Researcher: This antibody Fv covers a surface of strands and loops on the FKBP-type PPIase domain of trigger factor from Xanthomonas axonopodis pv. citri.

The target is: GDLVALETWSQAGDERLPAEGVETGSSVLGSGVMFDQIEKGLEGLTKGEEKTLTVDFPAEWRVPQLAGKTVQVHVKAVEVSEPVLP

The starting Fv is: VH: EVQLVQSGAEVKKPGSSVKVSCKASGGTFRSLESSWVRQAPGQGLEWMGVILLRYGITNYAQKFQGRVTITADESTSTAYMELSSLRSEDTAVYYCARWYELEDGSRVAYWGQGTLVTVSS VL: NFMLTQPHSVSESPGKTVTISCTRSSGSIRDTDVQWYQQRPGSAPTTVIYEDTKRASGVPDRFSGSIDSSSNSASLTISGLKTEDEADYYCQSSGYHEMIDVFGGGTKLTVL

Predicted structure:
Amino acid sequence: GDLVALETWSQAGDERLPAEGVETGSSVLGSGVMFDQIEKGLEGLTKGEEKTLTVDFPAEWRVPQLAGKTVQVHVKAVEVSEPVLP
Amino acid sequence: EVQLVQSGAEVKKPGSSVKVSCKASGGTFRSLESSWVRQAPGQGLEWMGVILLRYGITNYAQKFQGRVTITADESTSTAYMELSSLRSEDTAVYYCARWYELEDGSRVAYWGQGTLVTVSS
Amino acid sequence: NFMLTQPHSVSESPGKTVTISCTRSSGSIRDTDVQWYQQRPGSAPTTVIYEDTKRASGVPDRFSGSIDSSSNSASLTISGLKTEDEADYYCQSSGYHEMIDVFGGGTKLTVL
């Protein structure tokens, strides 16, 4: 699994999250630590590539605008690299 | 009321692993998540990861990815955190925090007492 | 990921009011819930404020939480300050699309 640096944002109805800009983060593909729907959507993604993923957020999600909802999540791979070994 | 009791302090050698348990008891509210936070001597709180208890879905801080495993056994209301390839820098108090949904739907965390893990040769 | 920035320390006299700030570096503070934790020396953290403004069970009403969207910050206010309030205080919030928690660096409150 490659380490993928991501920028994400979503639109739930007329509400954008975050309201401005993007959320930045990273993930190791194939690790199984992200939502299955997001991780599968990231497979084969290369630097600069963008996708829109349909994500079903569990009711226990701590962002109330997303909790229990099916949301279009926009992702952009900013960097794809080999993971740093422990 | 809600109580989280963690396993006792441990002294470990570099390169080994530690597994800390966190048993929840009391309270009538639904458990949502179990998270793990550590605190090195004189330092602040550092989030390590979380497990969504209903779904078994985990996420870990990038710093610990590949070294930490968080699991849960809900039949005993116990969460576990295992940290491998220990280094002296891993010397810290390890806390569990467990999130509950209250009757009004709000969500609150309760904390365990902490487990001191000392890594020394 | 984002950062939560708190002052390193604050101090005030008994009976007075202190406010501890928590500023979010990216994303909106109002879009995720903010918690405040109290940690007395040698003890585990305990929740004092959850969901921005709600007091945890047993927390005196002189503790209050607030959100200021214009400065993208949360605040913990302690009125009628007592010597037992001397502790470290941490704010915490979360990401939007990732299951992550971020803690502020902590604020040492000294009651003179």

Numbering is sequential along each chain. Binder residues carry HC (heavy chain) or LC (light chain), and all others are the target's.

Modeller: Structures and outcomes here are computed rather than measured, with each effect resting on how a predicted interface scores. Each mutant is built from and compared with the reference, the best design so far.

Researcher: What do HC Y55F, HC R107Y and LC D31F do together?

Modeller: The mutant scores below the reference. HC R107 loses the side chain that hydrogen-bonds to the target's A59 and W61 backbone, HC Y55 its hydroxyl near P58, and LC D31 its charge near E15. The new pose is uncertain, and no single replacement can be blamed.

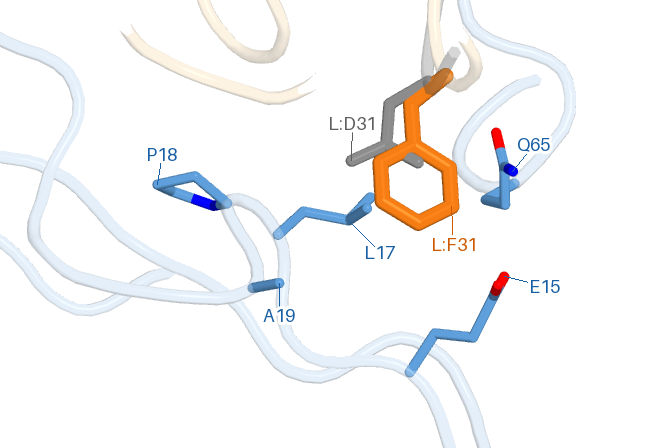
LC D31F near target E15, L17 and P18, with the old side chain gray, the new orange and the target residues blue. These views use one predicted model apiece and draw its polar contacts as dashes; only those that persist from model to model count as bonds in the text.

Researcher: And LC D101E?

Modeller: Predicted binding is about unchanged. Glutamate keeps the salt bridge with target R62, so either acid seems to fit. The reference keeps aspartate.

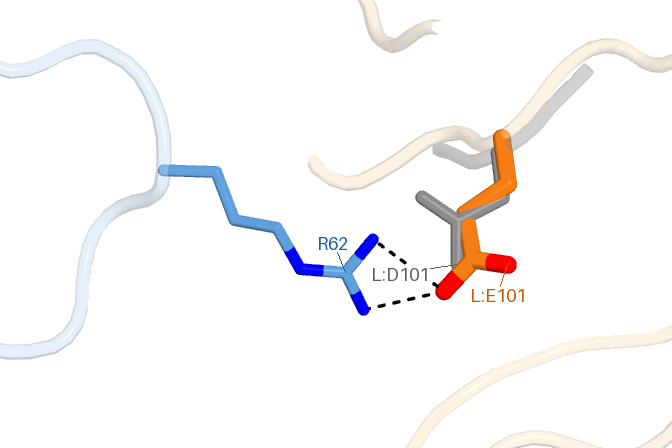
LC D101E with target R62.

Researcher: How does LC Y96K fare?

Modeller: It is a far poorer predicted binder. This CDR-L3 tyrosine rests against target L17, P18 and E23, whereas the lysine mutant cannot be placed reliably. A charge probably suits that partly nonpolar patch badly.

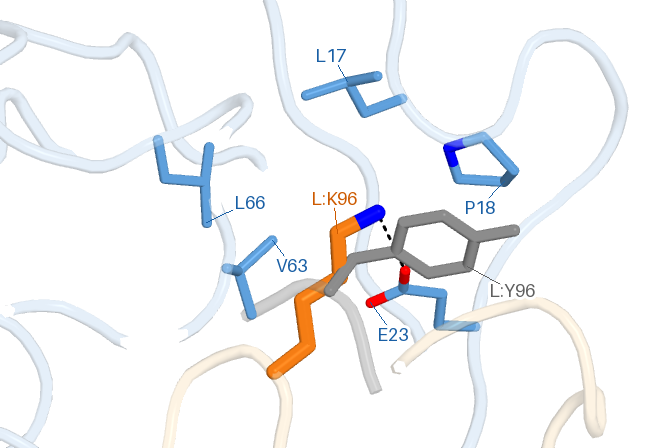
LC Y96K among target L17, P18, E23 and V63.

Researcher: What about its neighbor, LC G95Y?

Modeller: That is computed to be favorable and becomes the reference. Glycine only grazes target E23 and V63, while tyrosine lies against E23, plausibly filling unused space. Heavy-chain contacts also shift, so the gain may not be wholly local.

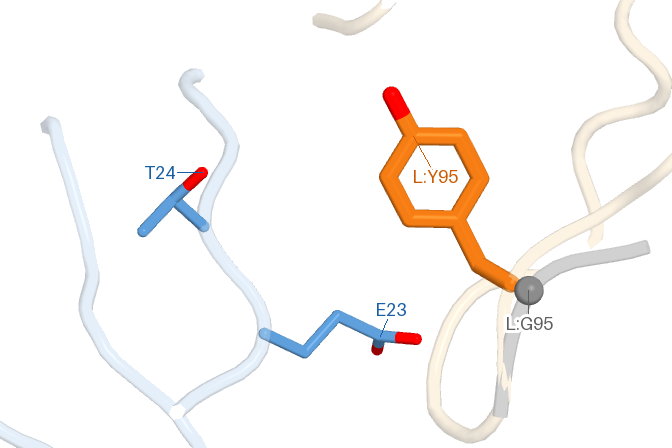
LC G95Y beside target E23 and T24.

Researcher: How about HC R54H, HC N59Y and LC Y95L?

Modeller: They score far below the reference. HC H54 touches target E60 without arginine's backbone hydrogen bond, HC Y59 trades a hydrogen bond to V33 for contact with M34 and W61, and LC L95 still meets E23. The lost bonds may matter, but the effects cannot be separated.

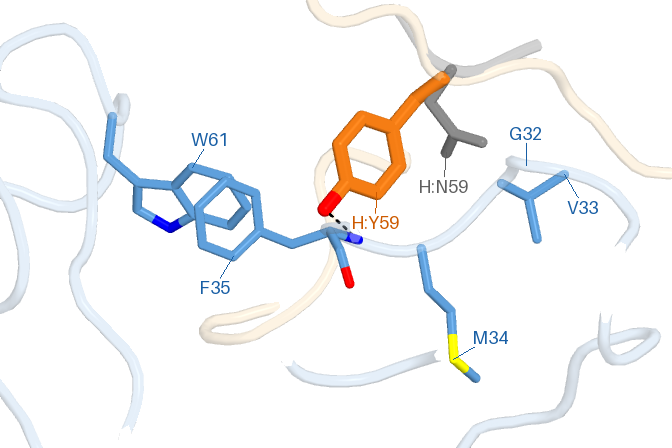
HC N59Y near target V33, M34 and W61.

Researcher: What does HC I57M do?

Modeller: It scores about level, so isoleucine stays. Both hydrophobic side chains lean on target F35, apparently to similar effect.

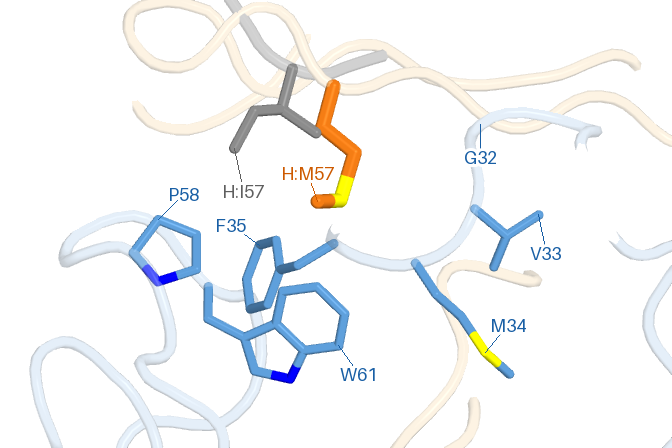
HC I57M near target F35, P58 and W61.

Researcher: And HC L52R?

Modeller: It is expected to reduce affinity sharply. Leucine sits against target E60 and W61, and the arginine mutant has no dependable pose. Despite the nearby acid, the site may lack room for a long, charged side chain.

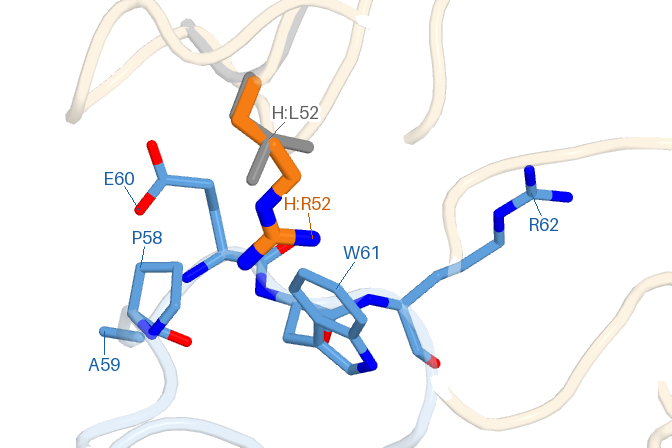
HC L52R laid onto the reference pose, near target E60, W61 and R62.

Researcher: What comes of LC S26Q, LC Y95K and LC H97G?

Modeller: The combination is computed to be strongly unfavorable, and its pose is unresolved. LC S26 has no stable contact to lose, but LC Y95 covers target E23, and LC H97 hydrogen-bonds to S10 and E23 while touching T8, W9, L17 and V73. Removing the histidine is a plausible cause, though not an isolated one.

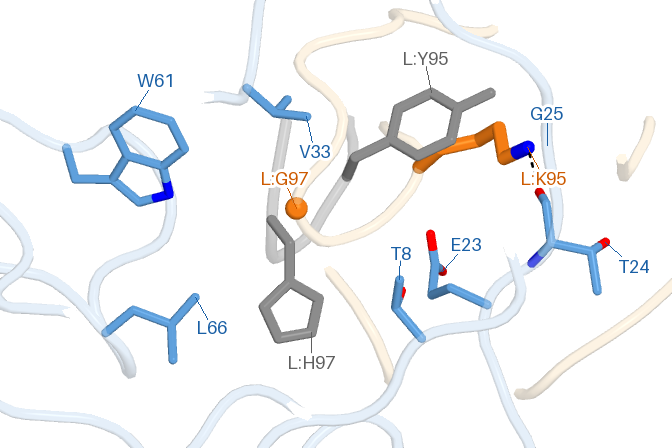
LC H97G and LC Y95K near target T8, E23 and T24.

Researcher: What about HC L32V?

Modeller: This mutant is a poorer predicted binder. Valine still touches target E60, but HC R54 and HC Y55 lose their backbone hydrogen bonds to it, and HC L52 leaves W61. New contacts, including a salt bridge from HC R30 to E60, apparently do not compensate.

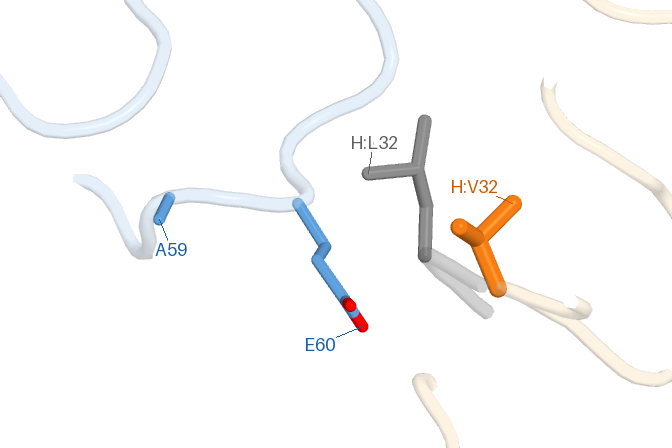
HC L32V beside target A59 and E60.

Researcher: And LC D31N?

Modeller: It scores far below the reference. Asparagine settles against target P18, which aspartate only brushes, while HC L52 loses W61 and HC R107 loses P64. These contacts do not explain so large a drop.

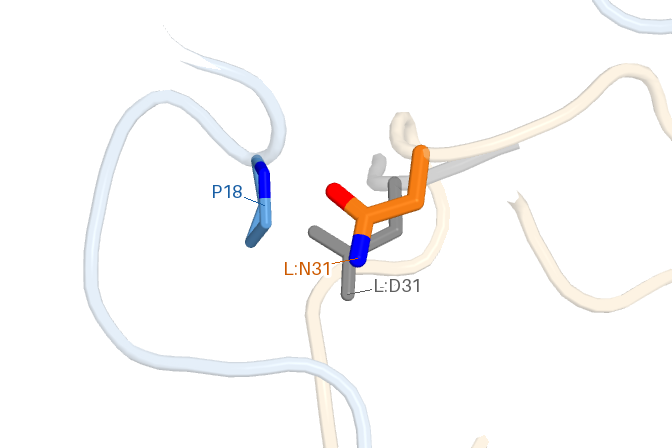
LC D31N with target P18.

Researcher: How does HC E33Y compare?

Modeller: It is computed to be roughly neutral, and glutamate stays. Tyrosine gives up the salt bridge to target R62 but still lies against it. Aromatic rings pair well with arginine, which may offset the loss.

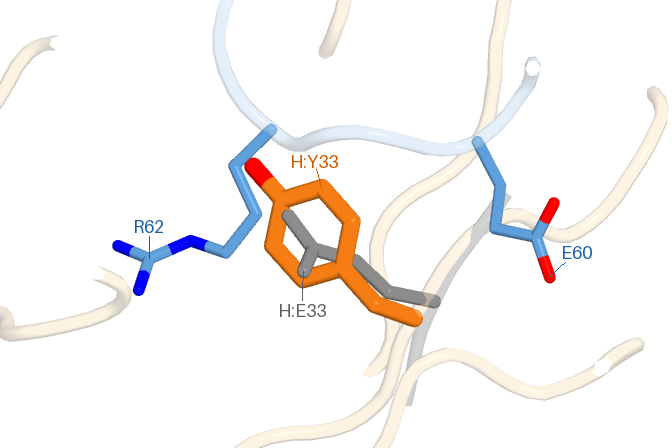
HC E33Y near target E60 and R62.

Researcher: What happens with LC Y96F?

Modeller: It is expected to enhance affinity and is carried forward. Phenylalanine retains contact with target L17, P18 and V63, keeps the backbone hydrogen bonds to E23 and W61, and adds packing against E23. The patch seems to prefer a side chain without the polar hydroxyl.

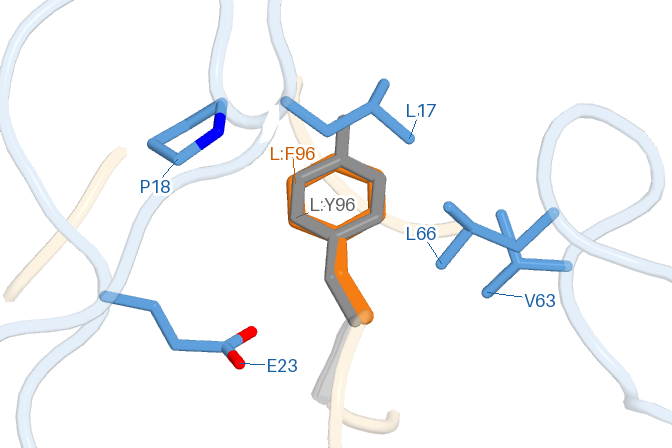
LC Y96F among target L17, P18, E23 and V63.

Researcher: And HC L53V?

Modeller: The score hardly moves, so leucine stays. A marginal contact with target E60 becomes a backbone hydrogen bond, showing that an added bond need not improve the prediction.

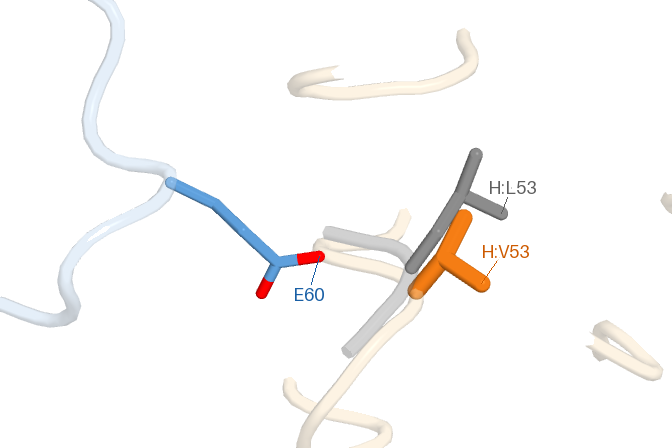
HC L53V with target E60.

Researcher: What about HC Y55S, HC R107L and LC F96I together?

Modeller: The mutant is a better predicted binder and becomes the reference. HC S55 keeps the backbone hydrogen bond to target E60 and adds one through its hydroxyl. HC L107 still touches R62, though arginine's bonds to the W61 and R62 backbone are gone. LC I96 preserves phenylalanine's contacts, suggesting that a ring is not essential there. Credit belongs to the set as a whole.

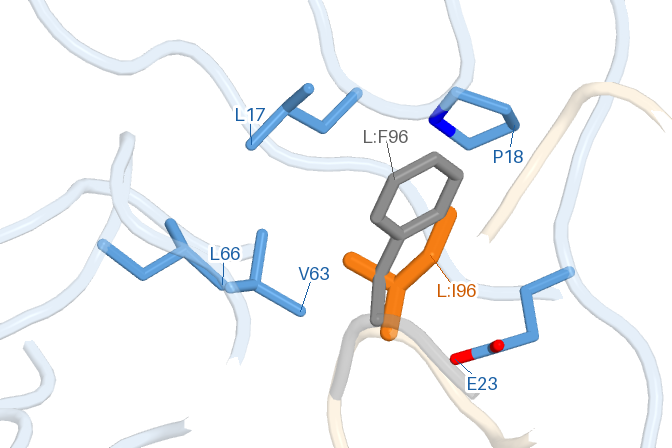
LC F96I among target L17, P18, E23 and V63.

Researcher: How does HC N59M do?

Modeller: It scores about the same and is not adopted. Methionine exchanges a hydrogen bond to the target's V33 backbone for hydrophobic contact with F35 and W61, seemingly an even trade.

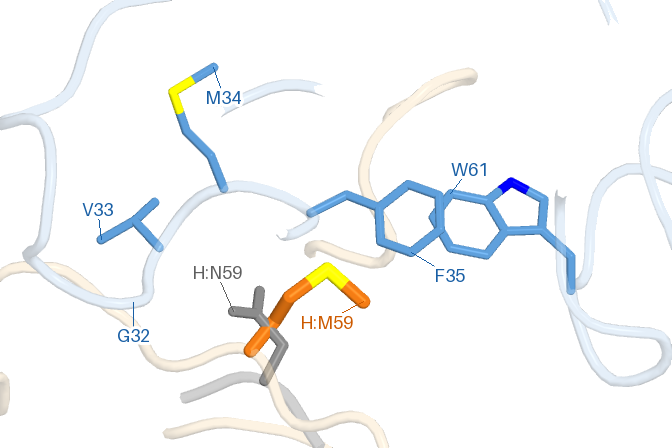
HC N59M near target V33, F35 and W61.

Researcher: And HC L52H with LC D31Y and LC D101T?

Modeller: Together they are expected to reduce affinity greatly. HC H52 adds hydrogen bonds to the target backbone at A59 and E60, and LC Y31 adds one at V22. However, LC T101 replaces the R62 salt bridge with a hydrogen bond, and HC R54 and HC S55 lose their bonds to E60. Those losses may dominate, but each replacement's share is unknown.

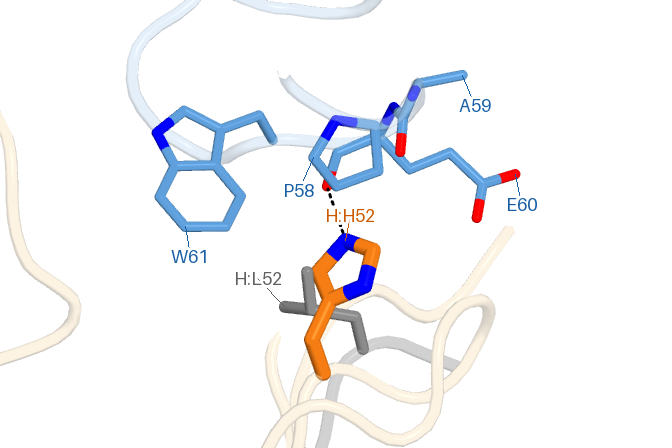
HC L52H near target P58, A59, E60 and W61.

Researcher: Which design ranks highest overall?

Modeller: The one carrying HC Y55S, HC R107L, LC G95Y and LC Y96I. It is a far better predicted binder than the start, with a confidently modelled interface.

Its sequence is: VH: EVQLVQSGAEVKKPGSSVKVSCKASGGTFRSLESSWVRQAPGQGLEWMGVILLRSGITNYAQKFQGRVTITADESTSTAYMELSSLRSEDTAVYYCARWYELEDGSLVAYWGQGTLVTVSS VL: NFMLTQPHSVSESPGKTVTISCTRSSGSIRDTDVQWYQQRPGSAPTTVIYEDTKRASGVPDRFSGSIDSSSNSASLTISGLKTEDEADYYCQSSYIHEMIDVFGGGTKLTVL

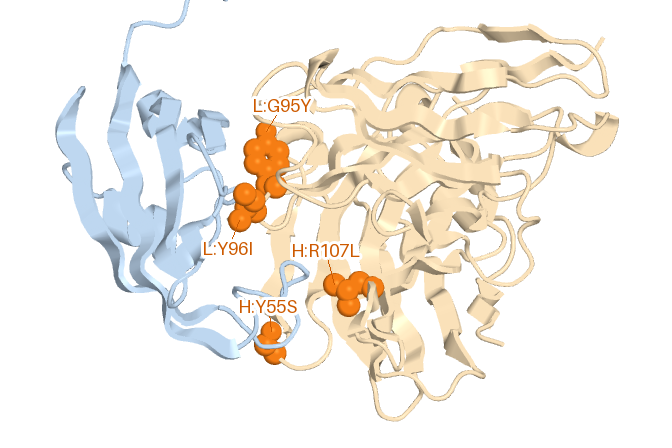
The whole final complex, with the target pale blue, the binder pale orange and side chains that differ from the start as orange spheres.

Researcher: So what does this target want from a binder?

Modeller: In CDR-L3, the predictions favor tyrosine at LC 95 against target E23 and a nonpolar side chain at LC 96 against L17, P18 and V63. The best designs also retain LC H97, bonded to S10 and E23, although it is never replaced alone.

Around the target loop from P58 to R62, the predictions favor leucines at HC 32 and HC 52, and serine at HC 55 with leucine at HC 107 when combined with LC I96. Either acid at LC 101 pairs with R62, and HC 33 accepts glutamate or tyrosine. HC 53, HC 57 and HC 59 each tolerate the single hydrophobic replacement tried.

They argue against lysine at LC 96 and arginine at HC 52, even with target acids close by, and against the seemingly mild HC L32V and LC D31N.